The target is the electron transport protein SCO1/SenC from Burkholderiaceae. Its binding site consists of a largely nonpolar helical face and neighbouring loops, bordered by charged side chains.

Target sequence: MTALTRRKILRATALAVTAAVSPKVYAQHGNMGPVRPPVRLTDVSVVDQTGTTRPLEELLREGVTAVQTIYTGCSSVCPLQGALFGAVQDRMLQARTRYPIRLLSIGIDPFGDVPSALREWLARFNAGPGWDAVTLAPDAVDRTRAELAGRASLPSNIADHSTQVYCFDHNAMLRWRSADFPRVEEVCDVLGALGV

Starting minibinder, 90 residues: QEEKLTRPELSEFAEKLTNFIHENDLTVEQIMDYIQFYEKTKNAGGEPLSEAFFEEYFKNHPEISEEQRQAIREFFQNPRMKELLDKFLQ

Co-folded model of the target and the binder:
Amino acid sequence: MTALTRRKILRATALAVTAAVSPKVYAQHGNMGPVRPPVRLTDVSVVDQTGTTRPLEELLREGVTAVQTIYTGCSSVCPLQGALFGAVQDRMLQARTRYPIRLLSIGIDPFGDVPSALREWLARFNAGPGWDAVTLAPDAVDRTRAELAGRASLPSNIADHSTQVYCFDHNAMLRWRSADFPRVEEVCDVLGALGV
Amino acid sequence: QEEKLTRPELSEFAEKLTNFIHENDLTVEQIMDYIQFYEKTKNAGGEPLSEAFFEEYFKNHPEISEEQRQAIREFFQNPRMKELLDKFLQ
């Protein structure tokens, strides 16, 4: 009932960030914000939308990367995640930054997220150069999801998958986790700051 | 005939929707359920955005406060947002 009086609560919440007396903001969004110390994922092989197998870390070192997890069998949340990345693409993939900006969609259902399904999903959102989709090997899914989220384990229900965006610097170090389904401007600001 | 979102419209839709969610402390699940119910109602020949439509949605989401309910009504009854959502669902 009182959750909607946010602007009045926000002033008190800013003071409570140091004390965490009201855990609602952190508990509701899980692990979010700057990642300190930065995290390096356990490297894994991925298969991209062209069917090419590559190390994930190699892709992340090609620039500053915003990462999302998806699956093509998703009822309707993946279309919104695609729309979000489409908006980020329109603002950022032509940005004049020191390091190239990249987008990466990671399929977490390796039996359904085959290369052709990834291509169809990308095409729906007019993905251009610099936005790739990959799928994980089945034995890499749980570890990669847990490392991205910063949790020891995640719910096994694939329908409850994260809608966070994870931003990596040019050294493939995870530097930031968003709230679920973050503002386009916030993602763009983080990518821009990392791309300097 | 082909009423799909253009690239600028897709960006507008995503930006407005994500801002709306966070400005009103809504969850992705609440909004995904709204969109699914909207699409189902429209495909069944019902009247999305009617009072009965909103009452049924809110009945299934008792955690949504009265302030949030008003915000949801205003946001999705906006003619521009209706146009963008309808195109997104094409």

The binder's first helix lay across target Leu80, Ala83, Ala87 and Phe181, and its second reached target Ser76 and Val77. All structures and outcomes here were predicted by a model, not measured, so real binding may differ.

## Candidate 1: A14M

Binder Ala14, in the first helix, touched only target Ala83. With methionine there, the design came out ahead in the prediction and became the baseline. Met14 reached target Ala83, Leu84, Ala87 and Phe181, probably filling a nonpolar hollow that alanine had left open. The binder also shifted, bringing its Phe88 against target Ala83 and giving up some packing around target Phe125 and Asn126.

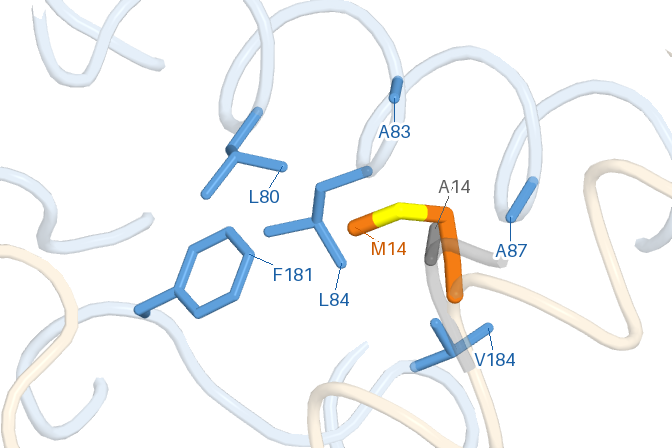
A14M near target Ala83, Leu84, Ala87 and Phe181, with the old side chain gray, the new one orange and target residues blue. Throughout, dashed lines are the polar contacts of just the one model drawn; a bond that most other predictions lack is treated as absent in the text.

## Candidate 2: M32A

In the binder's second helix, Met32 rested on target Ser76, Val77 and Leu80. The modelled interaction got stronger with alanine, and M32A was carried forward. Ala32 still met Ser76 and Val77, while binder Val28 gained target Leu80 and Thr163, and binder Gln36 hydrogen-bonded to target Ser75. Less bulk may have let the helix settle closer, outweighing a lost salt bridge between binder Arg7 and target Asp90.

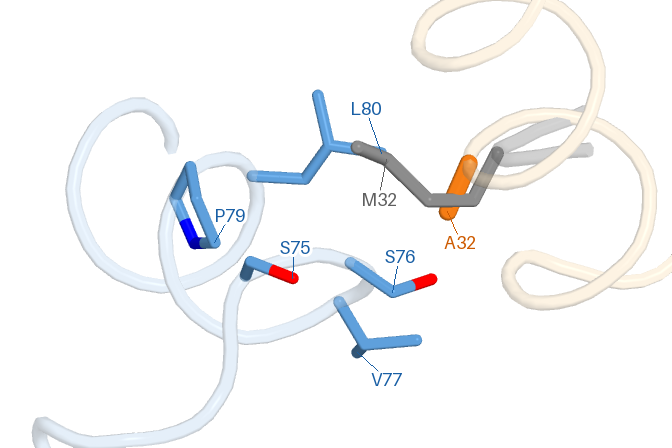
M32A beside target Ser75, Ser76, Val77 and Leu80.

## Candidate 3: M14R+E15Q

These replacements altered binder Met14, in the nonpolar hollow, and Glu15, which formed a salt bridge with target Arg91 and touched target Val184. The candidate ranked far lower and was dropped. No reliable binding arrangement emerged. Burying arginine's charge was a plausible cause, but its effect could not be separated from that of neutralizing Glu15.

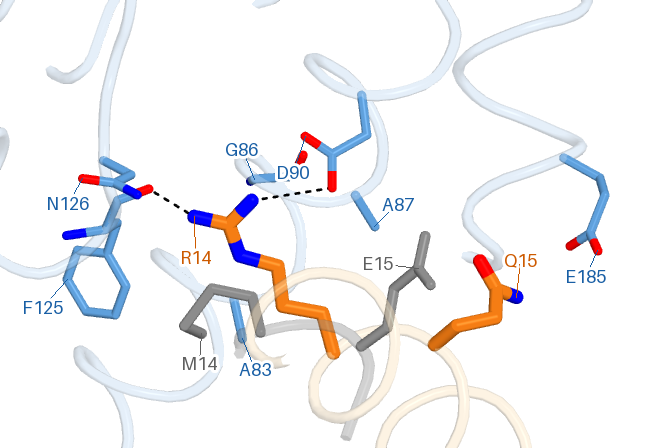
M14R+E15Q with target Ala83, Ala87, Asp90 and Phe125.

## Candidate 4: D33E

Asp33, on the binder's second helix, only grazed target Ser76. Lengthening it to glutamate left the ranking about level, so the baseline stayed. Glu33 found no lasting partner, suggesting that this acidic side chain contributed little at either length.

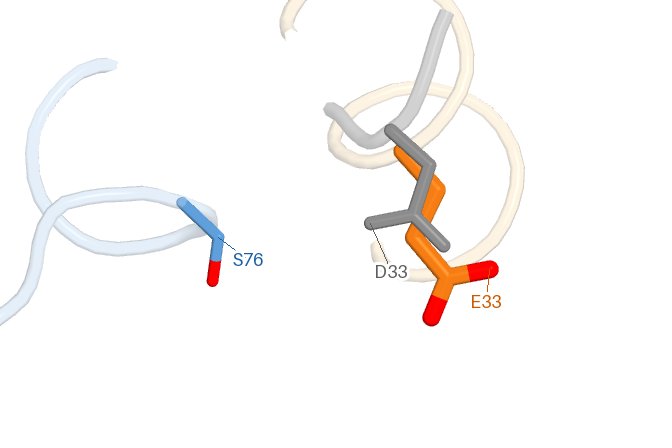
D33E near target Ser76.

## Candidate 5: E29M

Methionine replaced binder Glu29, which brushed target Val77 from the second helix. Predicted affinity hardly moved, and the replacement was not kept. Met29 packed against Val77, but binder Val28 lost target Leu80, so one nonpolar contact may simply have been traded for another.

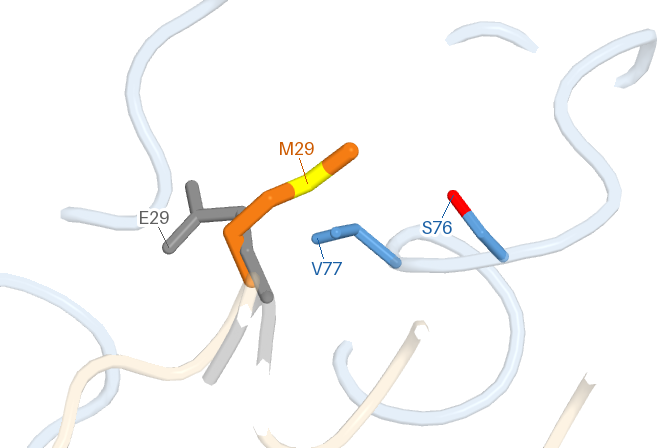
E29M beside target Ser76 and Val77.

## Candidate 6: T18K+F88V

Binder Thr18, in the first helix, lay against target Phe181 and Pro182, while binder Phe88, in the fifth, covered target Pro79, Leu80 and Ala83. Replacing both was expected to reduce affinity sharply, and the baseline held. The model could not place this binder with confidence. Lysine may have been too long and charged for its spot, or valine too short to replace the ring; neither was tested alone.

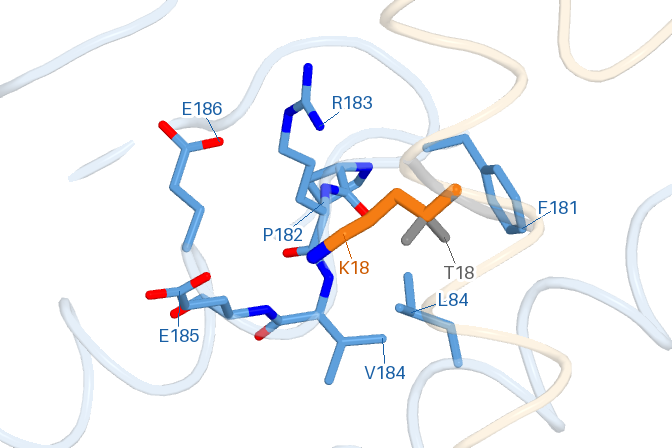
T18K laid onto the baseline's pose, near target Phe181, Pro182 and Val184.

## Candidate 7: E3P

Glu3, in the binder's opening loop, had no consistent contact with the target. Proline there ranked about the same and was left out. Pro3 touched target Asn126 and the first helix gained some packing, but hydrogen bonds to target Asp90 and Ser75 disappeared, perhaps cancelling any benefit.

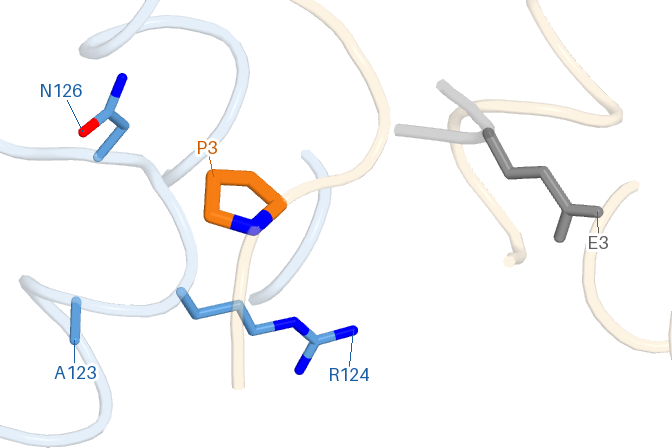
E3P near target Arg124 and Asn126, with the old binder laid onto the new pose.

## Candidate 8: R7P+E23K

Toward opposite ends of the binder's first helix, Arg7 skimmed target Gln89, Asp90, Leu93 and Asn126, and Glu23 skimmed target Arg183. The double replacement finished level with the baseline in the prediction and was not adopted. Both new residues stayed at the margin of the interface, which may explain the tolerance. Binder Ser11 still met target Asp90 but lost its hydrogen bond.

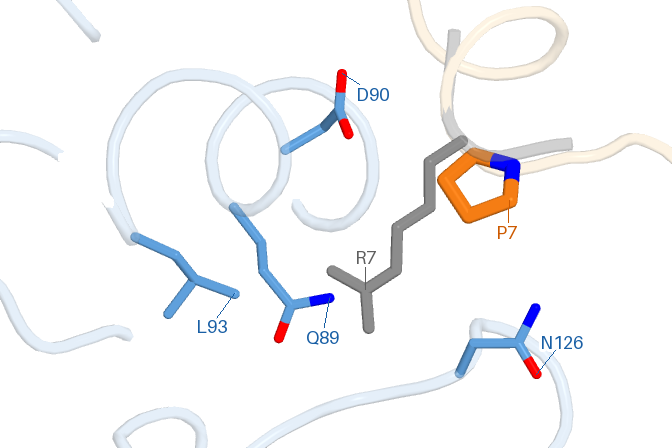
R7P with target Gln89, Asp90, Leu93 and Asn126.

## Candidate 9: R7K

The same loosely engaged binder Arg7 became lysine, preserving its charge. The modelled interaction was essentially unchanged, as was the baseline. Lys7 leaned on target Asp90, and binder Thr18 and Asn19 on target Arg183. Loss of the hydrogen bond from binder Ser11 to Asp90 possibly offset these gains.

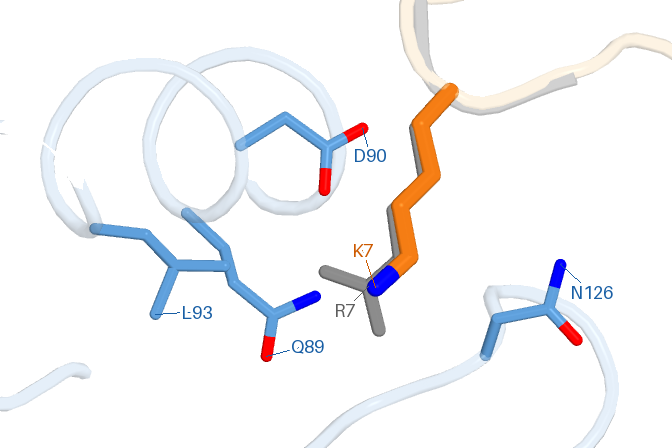
R7K near target Asp90, Leu93 and Asn126.

## Candidate 10: S11V+I35T

Binder Ser11 hydrogen-bonded to target Asp90 from the first helix, and binder Ile35 touched target Leu80 from the second. With both replaced, the design was expected to be a stronger binder and became the baseline. Val11 packed against target Ala87, Asp90 and Arg91, whereas Thr35 made no stable contact. Binder Arg7 regained its salt bridge with Asp90, and binder Leu10 reached Ala87. Valine's broader packing offered a likely explanation, although only the pair could be credited.

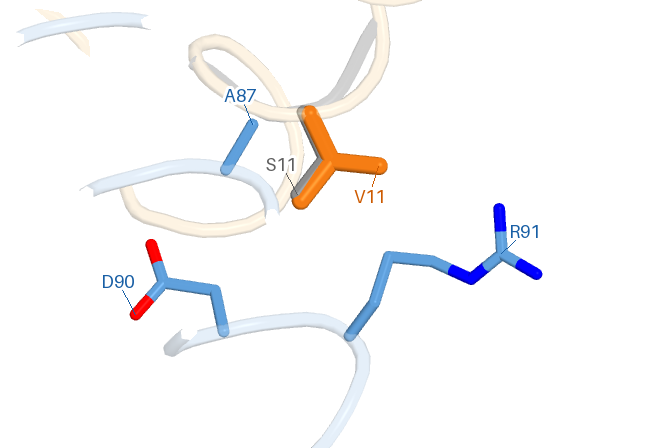
S11V beside target Ala87, Asp90 and Arg91.

## Candidate 11: L10V

Leu10, in the binder's first helix, sat on target Ala83, Gly86 and Ala87. Shortening it to valine made no clear difference to the ranking, so leucine remained. Val10 kept Gly86 and Ala87 but lost Ala83, a contact that was apparently dispensable here.

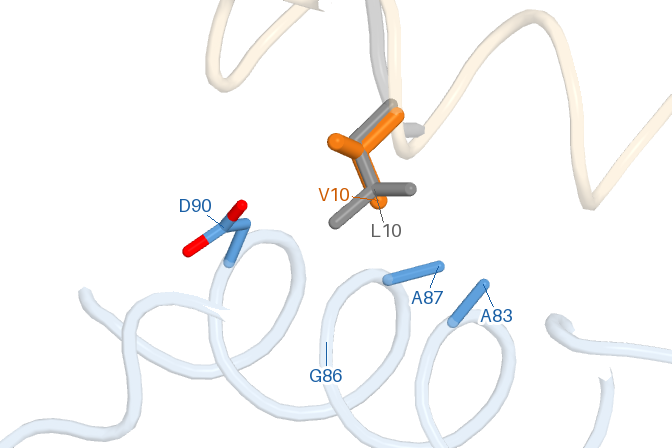
L10V facing target Ala83, Gly86 and Ala87.

## Candidate 12: L10F

Phenylalanine next replaced binder Leu10 over the same small target residues. This candidate came out behind in the prediction and was discarded. Phe10 retained target Ala83 and Gly86 and reached target Phe125, but lost Ala87. The rigid ring probably fitted this close approach between helices less well than leucine or valine.

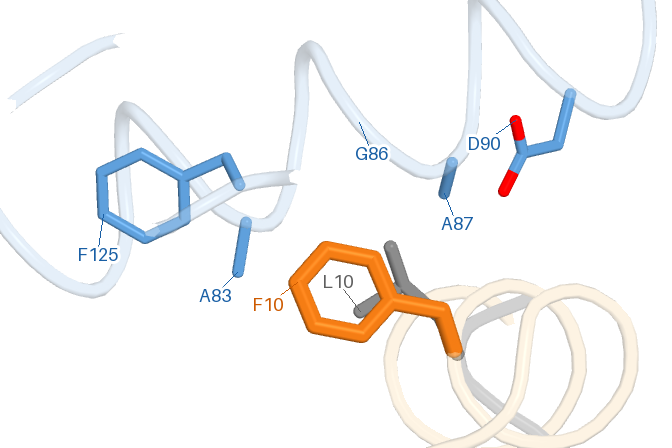
L10F with target Ala83, Gly86, Ala87 and Phe125.

## Candidate 13: M14R+E23P

Binder Met14 was nestled among target Ala83, Leu84, Ala87 and Phe181, whereas binder Glu23 scarcely reached target Arg183. Arginine and proline at these positions made the modelled interaction far weaker, and neither was kept. There was no trustworthy complex to inspect. Proline could have disturbed the helix, but both candidates containing M14R fell far behind, which pointed to charge in the hollow without proving it.

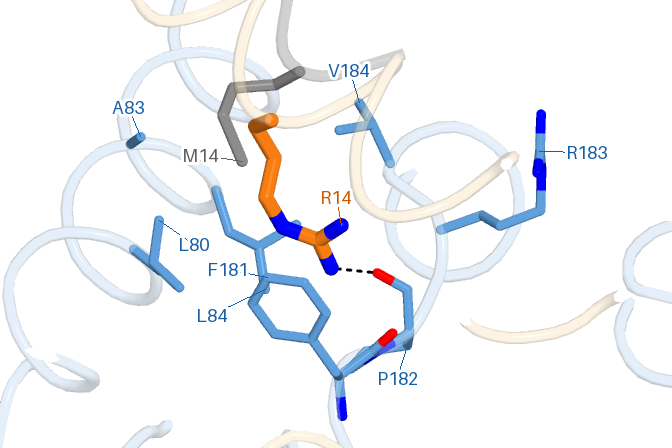
M14R near target Leu80, Ala83, Leu84 and Phe181.

## Candidate 14: H22W

His22, late in the binder's first helix, hydrogen-bonded to the backbone of target Asp180 and Phe181 and lay against target Pro182 and Arg183. Tryptophan ranked about equally, leaving the baseline in place. Trp22 lost those hydrogen bonds, kept Arg183 and met target Arg11 and Lys24, while binder Asp25 touched target Leu4. Binder Thr18, Asn19 and Ile21 also lost contacts with the target's Phe181 loop. The new contacts may have compensated, though they did not clearly explain the result.

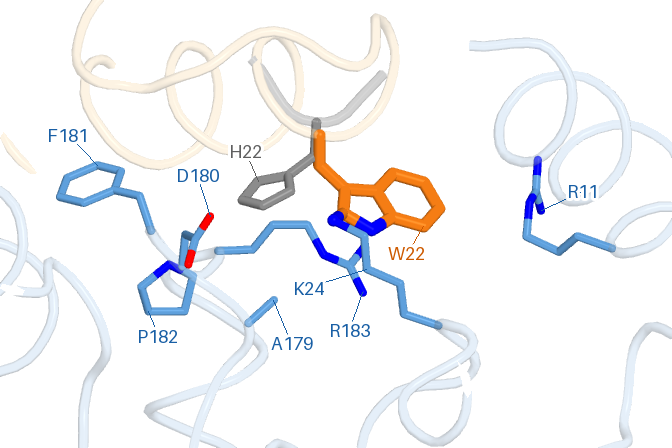
H22W among target Arg11, Lys24, Asp180, Phe181 and Arg183.

## Candidate 15: E15I+E23Q

This pair removed two binder charges: Glu15, which paired with target Arg91 and touched target Val184, and Glu23, at the fringe of target Arg183. Expected affinity stayed much the same, and the baseline was retained. Ile15 packed against target Val184 and Glu185, Gln23 remained peripheral, and binder Phe88 lost target Pro79. The salt bridge therefore seemed replaceable, perhaps because packing stood in for it.

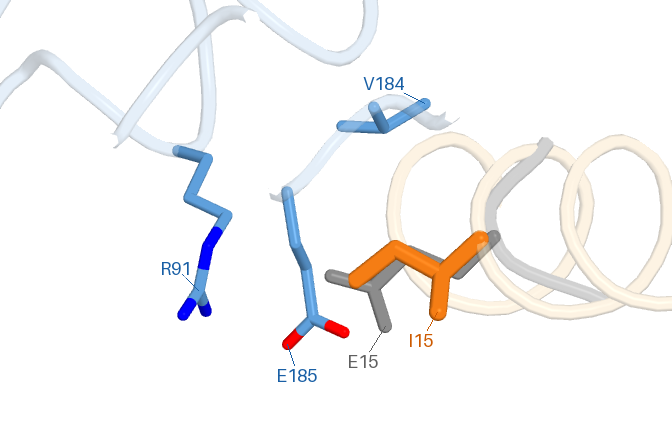
E15I beside target Arg91, Val184 and Glu185.

## The resulting design

The best design overall carried S11V+A14M+M32A+I35T. It ranked far higher than the start, and its interface was predicted with confidence.

Final sequence: QEEKLTRPELVEFMEKLTNFIHENDLTVEQIADYTQFYEKTKNAGGEPLSEAFFEEYFKNHPEISEEQRQAIREFFQNPRMKELLDKFLQ

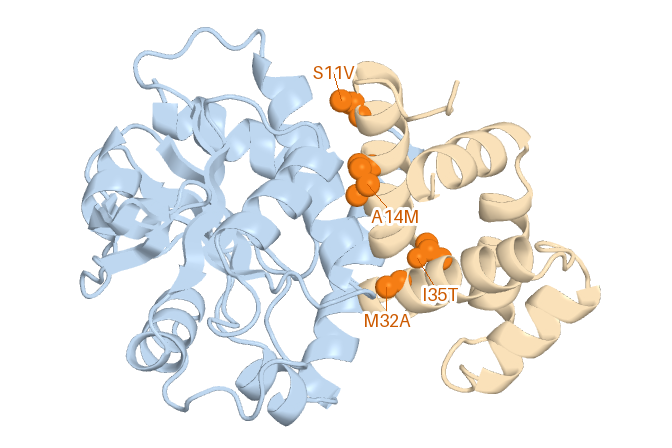
The final complex, with the target pale blue, the binder pale orange and side chains that differ from the start as orange spheres.

The predictions favored a first helix presenting nonpolar side chains sized to the target's surface: methionine at binder position 14 for the hollow beside target Leu84 and Phe181, leucine or valine at 10, and valine at 11, tested only alongside threonine at 35. On the second helix they favored a small residue at 32, with binder Val28 packing on target Leu80 and binder Gln36 hydrogen-bonding to target Ser75.

Binder Thr18, Asn19, Ile21 and His22 lined the target's Phe181 loop, and the ring of binder Phe88 covered target Pro79, Leu80 and Ala83. Binder positions 3, 7, 15, 22, 29 and 33 each accepted a replacement without predicted gain, as did 23 with lysine or glutamine. The predictions argued against an aromatic ring at 10, combinations placing arginine at 14, and lysine at 18 together with valine at 88.